# A helical minibinder against an actinomycete hemerythrin-like protein

A lone phenylalanine distinguishes the site studied here, on a hemerythrin-like domain-containing protein from Actinomycetes. It sits on a helix near the target's C-terminus, just after a proline-rich stretch. All structures are models, and every statement about binding comes from a computed assessment of the interface rather than a measurement.

Target sequence: MTTTKHDLVSVITEDHRAFERIFKELESGKGGDRHRKDLVDHVIAELVRHSVAEEQHMYPAARKHIPNGDDVVGHELEEHAEAERVMNDLIGLEPKDKRFDELVSKLIEDVRHHIEEEESDLLPKLQASCSPEDLRELGKKVLRAKEIAPTRPHPAAPDQPPANRILGPGTAFIDKIRDALEGRTT

Starting binder, 69 residues: SDEEEDFKAQFLYFAKLFKIFNPKFDFEKFLKEFFSKGDESSFEEAFERLQKFFEKKYRKYLEKKRKKQ

Computed backbone of the complex, before any changes:
């Protein structure tokens, strides 16, 4: 439990290195159209997994602990929203479409910029503001969120935790969903 | 609780994918309308109904994107 391997910084940066490897392969131009399309679909799914974990755990901690945390997180959430708009335009395209390469390049550029901001500003500020134990706890939560997310192989198909544990679906449930999608914390 | 966080992760992933496919979707209005109709007695029933709704919207979104090119 004292290793940095599972702290927030290492978990987030490992994801960022994985994205960079995919981006370099996309930029290489190697492989046929099917390979490129599969790789784009794969990186979109991975970016969504990563984004959800950040929004669920890292950004609320950032709002709480970083000076001007609401402004910092608000900026990062706008970058998530822009990337999502690019992903929306891209996910329905085939590589033959004239816009495919342009949108792939834009997605890569936007995500690299976002990664740079997180690694050069947000993460160091969290390290300065959070204890090593807090960072390890956040890392475990991010890893857990990512592991649970892939158990949904189809957007409409559930992969449920034990059904006998009900979390209260009324207004509190709706509020939690709304807050998470709009970037608010509870 | 681990169960609450697990559910949130699953739902947020699902909802974010849905939002990517439907960026102009008024999620707040949808939730209000969706739950105002229901008298669900359990969380599982609400969740299953929500999944079916998202699946239908996802299919319609893909159909619309293909027509637009």
């Amino acid at each position: 439990m004292t290793t940095t391997k599972h702290d927030l910084v290492s978990v987030i940066t490992e994801d960022h290195r994985a994205f960079e490897r995919i981006f370099k392969e996309l930029e290489s131009g190697k492989g046929g159209d099917r390979h490129r399309k599969d790789l784009v679909d794969h990186v979109i799914a991975e970016l969504v997994r990563h984004s959800v974990a950040e929004e669920q755990h890292m950004y609320p901690a950032a709002r709480k602990h970083i000076p001007n945390g609401d402004d910092v997180v608000g900026h990062e959430l706008e970058e998530h929203a822009e990337a999502e708009r690019v992903m929306n335009d891209l996910i329905g395209l085939e590589p033959k479409d004239k816009r495919f390469d342009e949108l792939v390049s834009k997605l890569i550029e936007d995500v690299r910029h976002h990664i740079e901001e997180e690694e050069s500003d947000l993460l160091p500020k969290l390290q300065a503001s959070c204890s090593p134990e807090d960072l390890r706890e956040l890392g475990k939560k991010v890893l857990r969120a990512k592991e649970i997310a892939p158990t949904r192989p189809h957007p409409a198909a559930p992969d449920q935790p034990p059904a006998n544990r009900i979390l209260g679906p009324g207004t509190a449930f709706i509020d939690k969903i709304r807050d998470a999608l709009e970037g608010r914390t509870t | 609780s681990d169960e609450e966080e697990d559910f949130k992760a699953q739902f947020l992933y699902f909802a974010k994918l849905f939002k990517i496919f439907n960026p102009k979707f008024d999620f707040e209005k949808f939730l209000k309308e969706f739950f105002s109709k229901g008298d669900e007695s359990s969380f599982e029933e609400a969740f299953e109904r929500l999944q079916k709704f998202f699946e239908k919207k996802y299919r319609k979104y893909l159909e619309k994107k293909r027509k637009k090119q």

Each mutant carries several binder edits and is compared with the parent, the best design up to that point. The starting binder has no reliably predicted placement on the target.

## Binder helix 1 and the target's helical face

The first mutant, Lys8Ile with Lys16Arg and Ala46Leu, ranks better and becomes the parent. The binder now takes a defined position. Ile8 lies against target Gln56, Phe173 and Lys176, and Leu46 meets target Pro169. Arg16 runs along target Val48 and Val52 and forms salt bridges with Glu55 and Glu84. A long cation suits this mix of nonpolar and acidic surface, although no edit is tested alone.

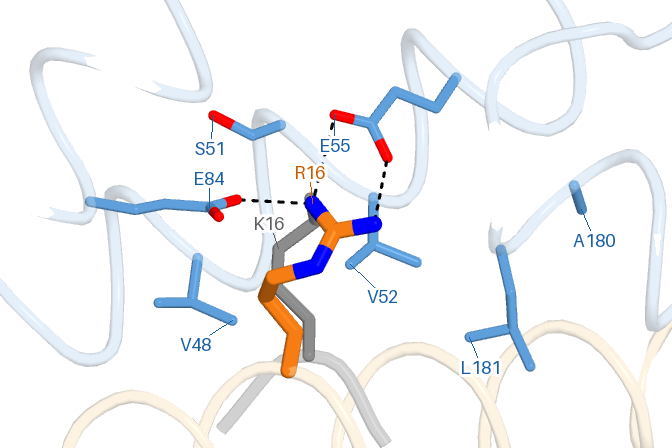
Lys16Arg near target Val48, Val52, Glu55 and Glu84, with the old side chain gray, the new one orange and target residues blue. The close-ups each come from a single predicted structure, whose polar contacts are dashed; some don't hold up in repeat predictions, and the text doesn't count them.

Glu5Ile with Tyr13Phe is predicted to be deleterious, and the placement becomes uncertain. In the parent, Glu5 pairs with target Lys141 and makes a backbone hydrogen bond to Gln56. Tyr13 contacts target Val48, Arg49, Ala149 and Pro150 and hydrogen-bonds to the Arg152 backbone. The mutant removes both a charge and a hydroxyl, so the cost cannot be assigned from this comparison.

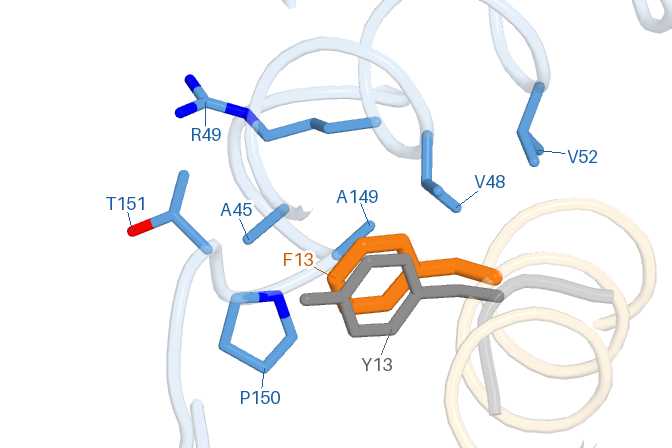
Tyr13Phe among target Val48, Arg49, Ala149 and Pro150.

Combining Ile8Asn and Ile20Leu ranks worse, with no dependable binding mode. Asparagine puts a polar amide where Ile8 meets target Phe173. Leucine keeps the nonpolar character of Ile20 but changes the shape presented to target Met87 and Ile91. Either could loosen the fit.

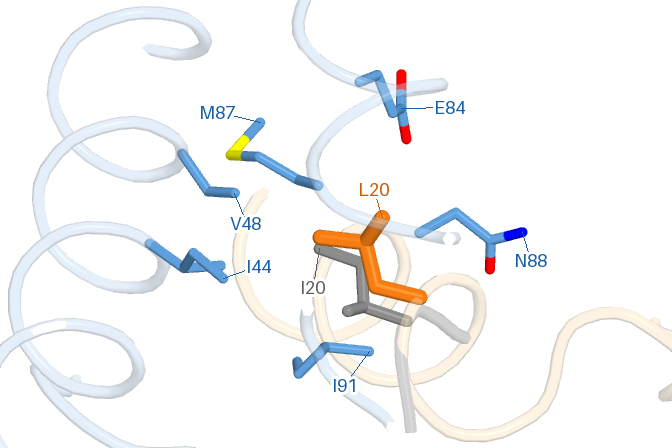
Ile20Leu beside target Met87, Asn88 and Ile91.

Glu5Lys with Arg16Phe ranks far worse, and the model cannot settle on a pose. Lys5 would face the like charge of target Lys141, while Phe16 cannot pair with target Glu55 or Glu84. Disrupting salt bridges at both ends of the helix plausibly explains the large drop.

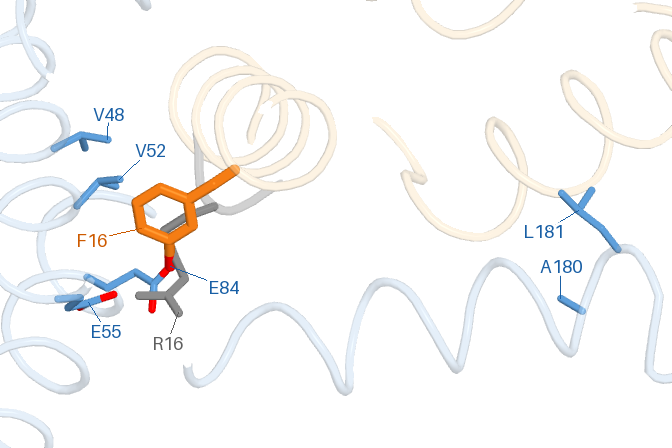
Arg16Phe beside target Val48, Val52, Glu55 and Glu84.

The Leu12Tyr, Phe35Leu mutant is predicted to be deleterious and also lacks a clear pose. Leu12 sits among target Val52, Ala180 and Leu181, where a larger ring with a hydroxyl may not fit. On binder helix 2, leucine offers less surface than Phe35 to target Ile174 and Ile177.

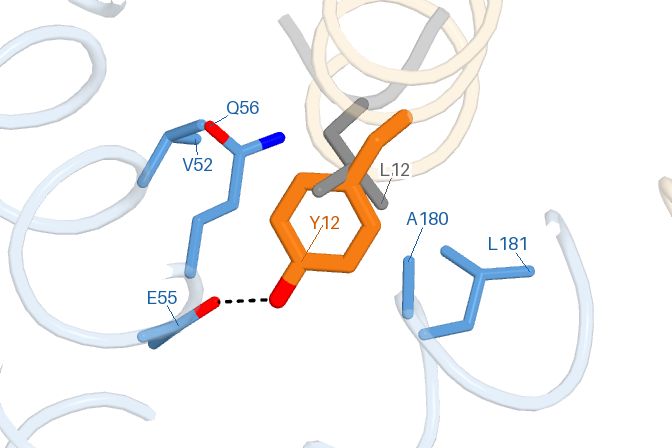
Leu12Tyr beside target Val52, Ala180 and Leu181.

Together, Glu4Asp, Lys19Tyr and Ile20Glu rank far worse, leaving the placement unresolved. Glu4 touches target Phe173 and pairs with Lys176, which the shorter aspartate may struggle to reach. Lys19 only grazes target Asn88. The likeliest liability is Glu20, which brings a charge to the nonpolar target residues Met87 and Ile91.

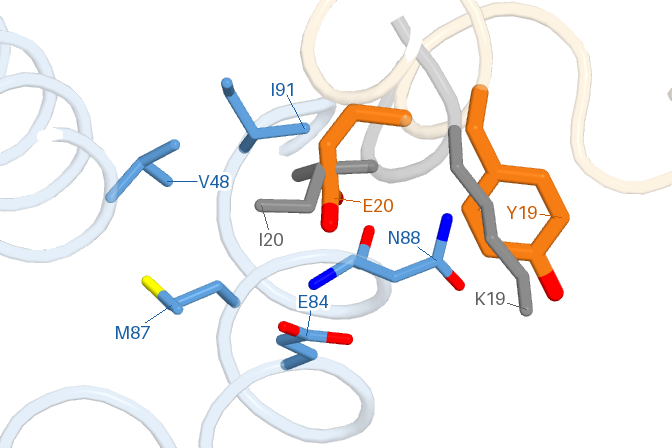
Ile20Glu and Lys19Tyr near target Glu84, Met87, Asn88 and Ile91, with the mutant overlaid on the parent's pose.

## The flanks at target Val48 and Ile174

Leu17Met, Phe35Tyr and Phe43Val jointly rank better and are carried forward. Met17 keeps the contact with target Val48 and trades Pro155 for Pro153. Tyr35 retains target Ile174 and meets Gly170 in place of Ile177. Val43 keeps only target Ile166 and Phe173 from the broader footprint of Phe43. Binder Phe11 reaches Phe173, and binder Leu12 and Leu31 gain target Ile177 and Ile174, respectively, while binder Glu4, Phe7 and Ile8 lose contacts. This reshuffling offers no single explanation for the gain.

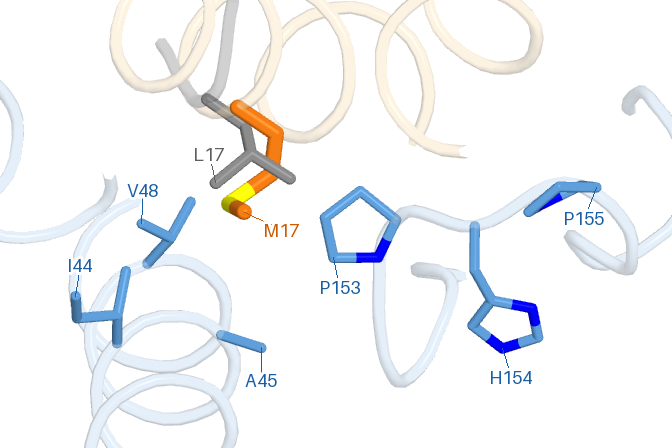
Leu17Met near target Val48, Pro153 and Pro155.

Arg16Asn with Ile20Phe and Glu48His is predicted to be strongly deleterious, and no reliable pose remains. Asn16 is too short and uncharged to replace the salt bridges to target Glu55 and Glu84, and Phe20 may crowd target Met87 and Ile91. Binder Glu48 has no persistent target contact to lose.

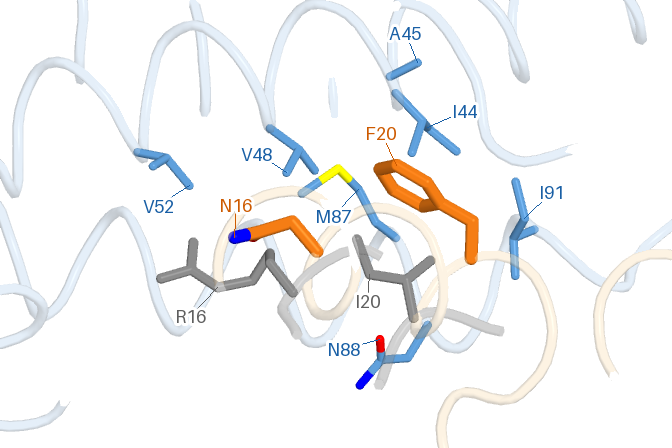
Ile20Phe and Arg16Asn near target Val48, Val52, Met87 and Ile91, with the mutant overlaid on the parent's pose.

The mutant carrying Tyr13Phe, Phe18Leu and Lys32Asp is predicted to be beneficial and replaces the parent. Lys32 lies close to the like charge of target Arg178, whereas Asp32 forms a salt bridge with it, a plausible source of the gain. Phe13 keeps target Val48, Arg49 and Ala149 but releases Pro150, and position 18 stays off the interface. The tyrosine hydroxyl is evidently dispensable here, which casts suspicion on Glu5Ile in the earlier pairing.

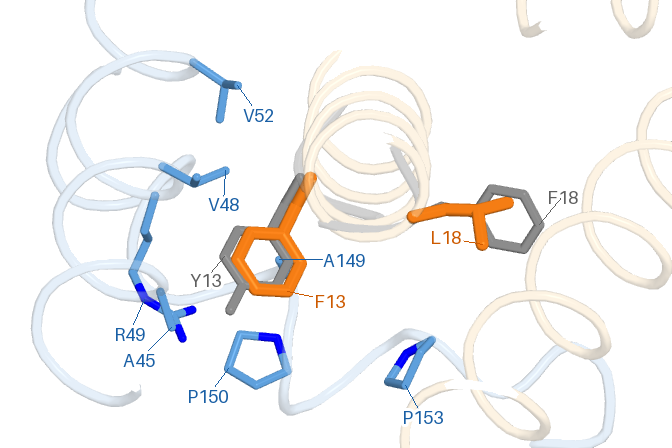
Tyr13Phe and Phe18Leu, with target Val48, Arg49, Ala149 and Pro150.

With Asp6Asn, Lys19Trp and Phe21Val, the design ranks far worse and loses its defined placement. Asn6 lacks the charge that pairs Asp6 with target Arg144. Trp19 adds bulk where lysine only brushes target Glu84 and Asn88, and Val21 may be too short to reach target Ile91 as Phe21 does.

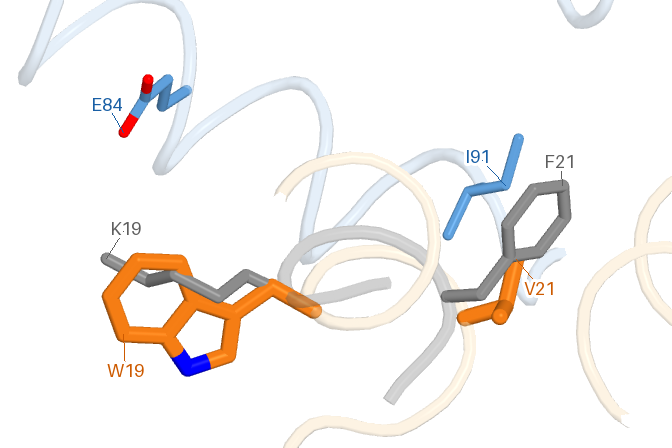
Lys19Trp and Phe21Val near target Glu84 and Ile91, with the mutant overlaid on the parent's pose.

## The target's proline-rich loop

Phe7Tyr with Glu44Lys ranks worse. Phe7 nestles among target Ala163, Ile166, Leu167 and Phe173, while Tyr7 keeps only Phe173 and adds Arg165. Its hydroxyl may be poorly suited to that nonpolar corner. Lys44 touches target Pro161, replacing the glutamate's marginal contacts with Pro162 and Asn164.

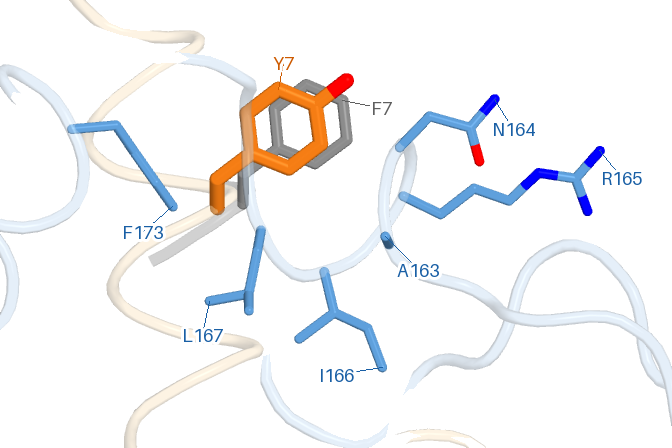
Phe7Tyr beside target Ala163, Arg165, Ile166, Leu167 and Phe173.

The combination of Phe7Met, Ala9Leu and Val43Tyr is predicted to be strongly deleterious. Met7 keeps target Ile166 and Phe173, and Tyr43 extends from Phe173 to Ala163 and Ile166. Leu9 adds target Gln56 and Ile148 to the alanine's contact with Ala145. However, binder Glu5 loses its bonds to target Gln56 and Lys141, and binder Ile8 leaves Gln56. The added bulk may displace interactions that matter more than those it creates.

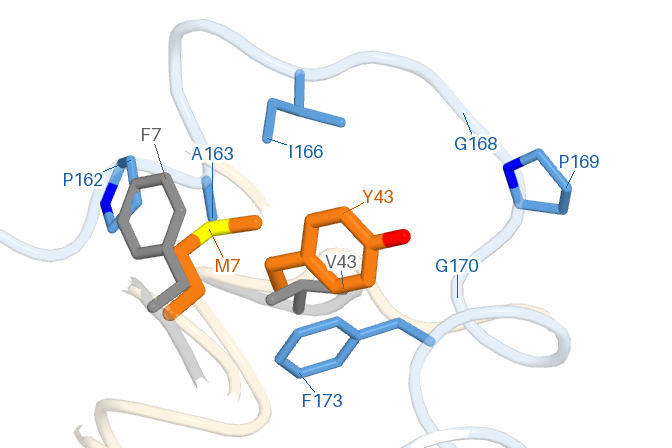
Val43Tyr and Phe7Met near target Pro162, Ala163, Ile166 and Phe173.

Glu3Asn, Glu28Asp and Gln51His together are predicted to be neutral, so the parent stands. Asn3 gains a contact with target Arg165, and position 51 moves from target Pro153 to Ala157. Asp28 preserves the salt bridge to target Arg178 but approaches the like charge of Glu182. These small exchanges appear to balance.

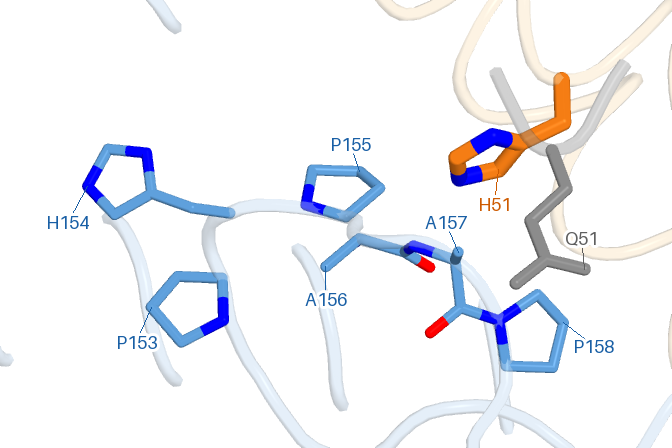
Gln51His beside target Pro153 and Ala157.

## The target's C-terminal helix and the rim of the site

Phe21Leu with Tyr35Phe ranks better, giving a new parent with a shifted pose. Leu21 maintains the contact with target Ile91. Restoring Phe35 gives up target Thr171 and a hydrogen bond to Asp175, but the ring now lies against Phe173, Ile174 and Ile177. Binder Leu31 also reaches Ile177. Fuller coverage of this nonpolar patch may outweigh the lost bond, although either edit could drive the shift.

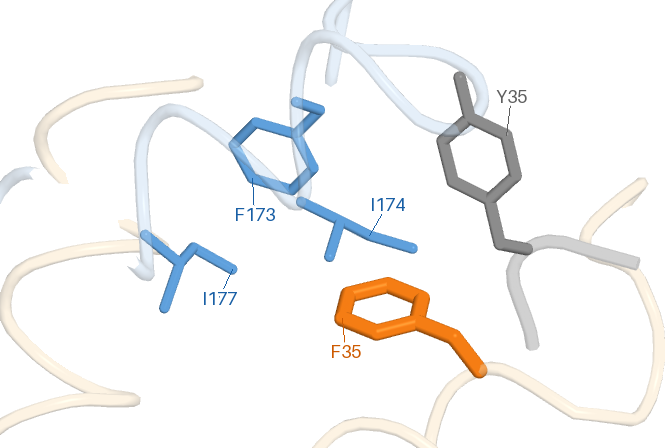
Tyr35Phe beside target Phe173, Ile174 and Ile177, with the old binder overlaid on the new pose.

The Glu4Ile, Asn22Asp, Glu28Tyr mutant is predicted to be deleterious. Ile4 still touches target Lys176 but loses the salt bridge and the Phe173 contact. Tyr28 trades its predecessor's pairing with target Arg178 for contacts and backbone hydrogen bonds at Leu181 and Glu182. Position 22 loses a faint contact with target Asn88. The pose moves, drawing binder Phe35 off Phe173 and Ile177 and bringing binder Arg16 near target Arg184. The lost charge pairs and poorer packing may both contribute.

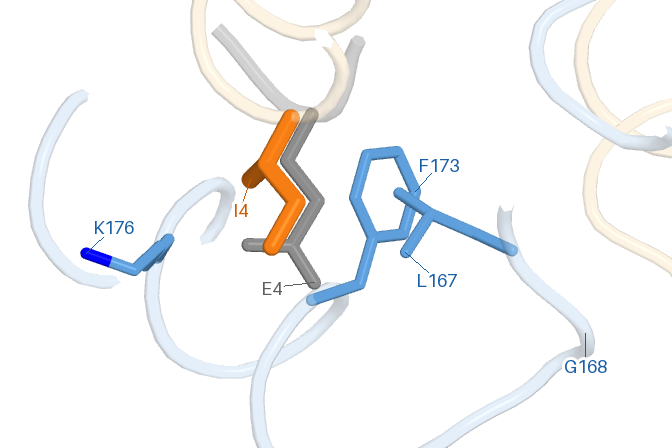
Glu4Ile beside target Phe173 and Lys176.

Ser41Glu with Leu62Tyr is predicted to be beneficial, and both edits are kept. Neither original residue holds a steady target contact. Glu41, in a binder loop, forms a main-chain hydrogen bond with the backbone of target Leu167, so its charge may be incidental. Tyr62, on helix 3, hydrogen-bonds to target Lys37 and Asp41 and rests against Asp41 and Gly92. A ring with a polar tip suits this charged rim, and the interface widens at opposite edges.

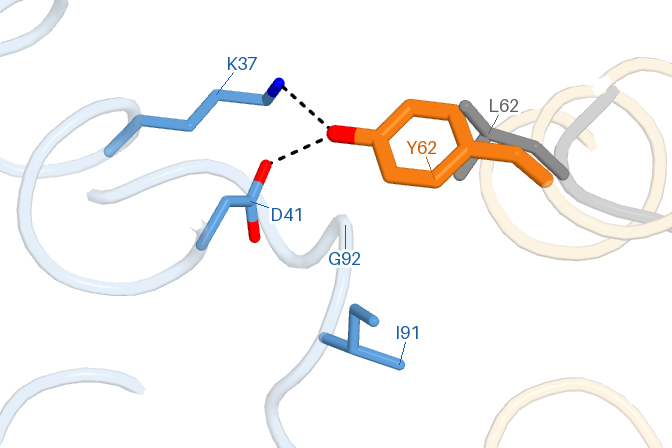
Leu62Tyr beside target Lys37, Asp41 and Gly92.

Asn22Gly with Glu28Asp and Gln51Arg ranks far worse. The pose shifts, and position 28 pairs with target Lys176 instead of Arg178. Binder Leu12, Pro23 and Leu31 lose target Leu181, Asn88 and Arg178, respectively. Neither Gly22 nor Arg51 engages the target. Because Glu28Asp also occurs in the neutral mutant, it is an uncertain culprit, and a more flexible loop at Gly22 may contribute.

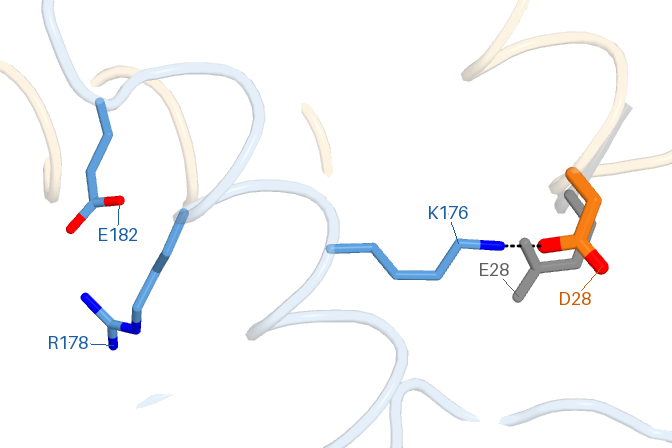
Glu28Asp near target Lys176, Arg178 and Glu182.

## The complete interface

The best design overall is the Ser41Glu, Leu62Tyr mutant, which ranks far better than the start and has a confidently predicted interface. It also retains Lys8Ile, Tyr13Phe, Lys16Arg, Leu17Met, Phe18Leu, Phe21Leu, Lys32Asp, Phe43Val and Ala46Leu.

Final sequence: SDEEEDFIAQFLFFARMLKILNPKFDFEKFLDEFFSKGDEESVEELFERLQKFFEKKYRKYYEKKRKKQ

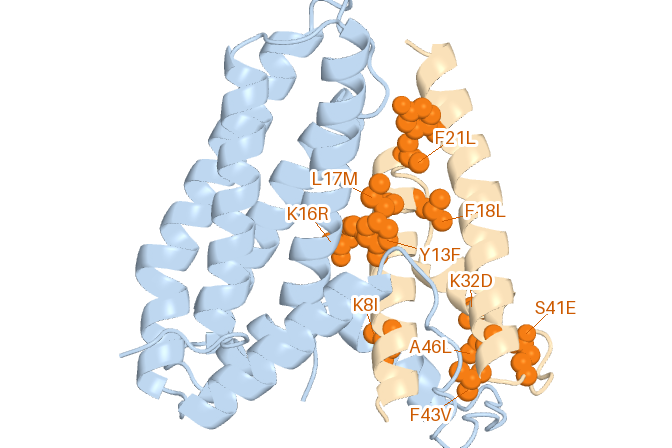
The final complex, with the target pale blue, the binder pale orange and side chains that differ from the start shown as orange spheres.

Although the edits are only ever compared in groups, the predictions favor a nonpolar core edged with matched charges. Binder Phe7, Ile8, Phe11, Leu12, Leu31 and Phe35 cover the target helix bearing Phe173, Ile174, Ile177 and Leu181. Binder Phe13 and Met17 meet target Val48, while Ile20 and Leu21 supply medium-sized aliphatic groups to target Ile91.

Around this core, the models favor acids at binder positions 4, 5, 6 and 28, facing target Lys176, Lys141, Arg144 and Arg178, respectively. They also favor arginine at 16, facing target Glu55, and tyrosine at 62, reaching target Lys37 and Asp41. The changes to avoid, by the same predictions, are removing or reversing those charges, adding polar groups at binder positions 7, 8 or 20, and adding bulk at 9, 12 or 20.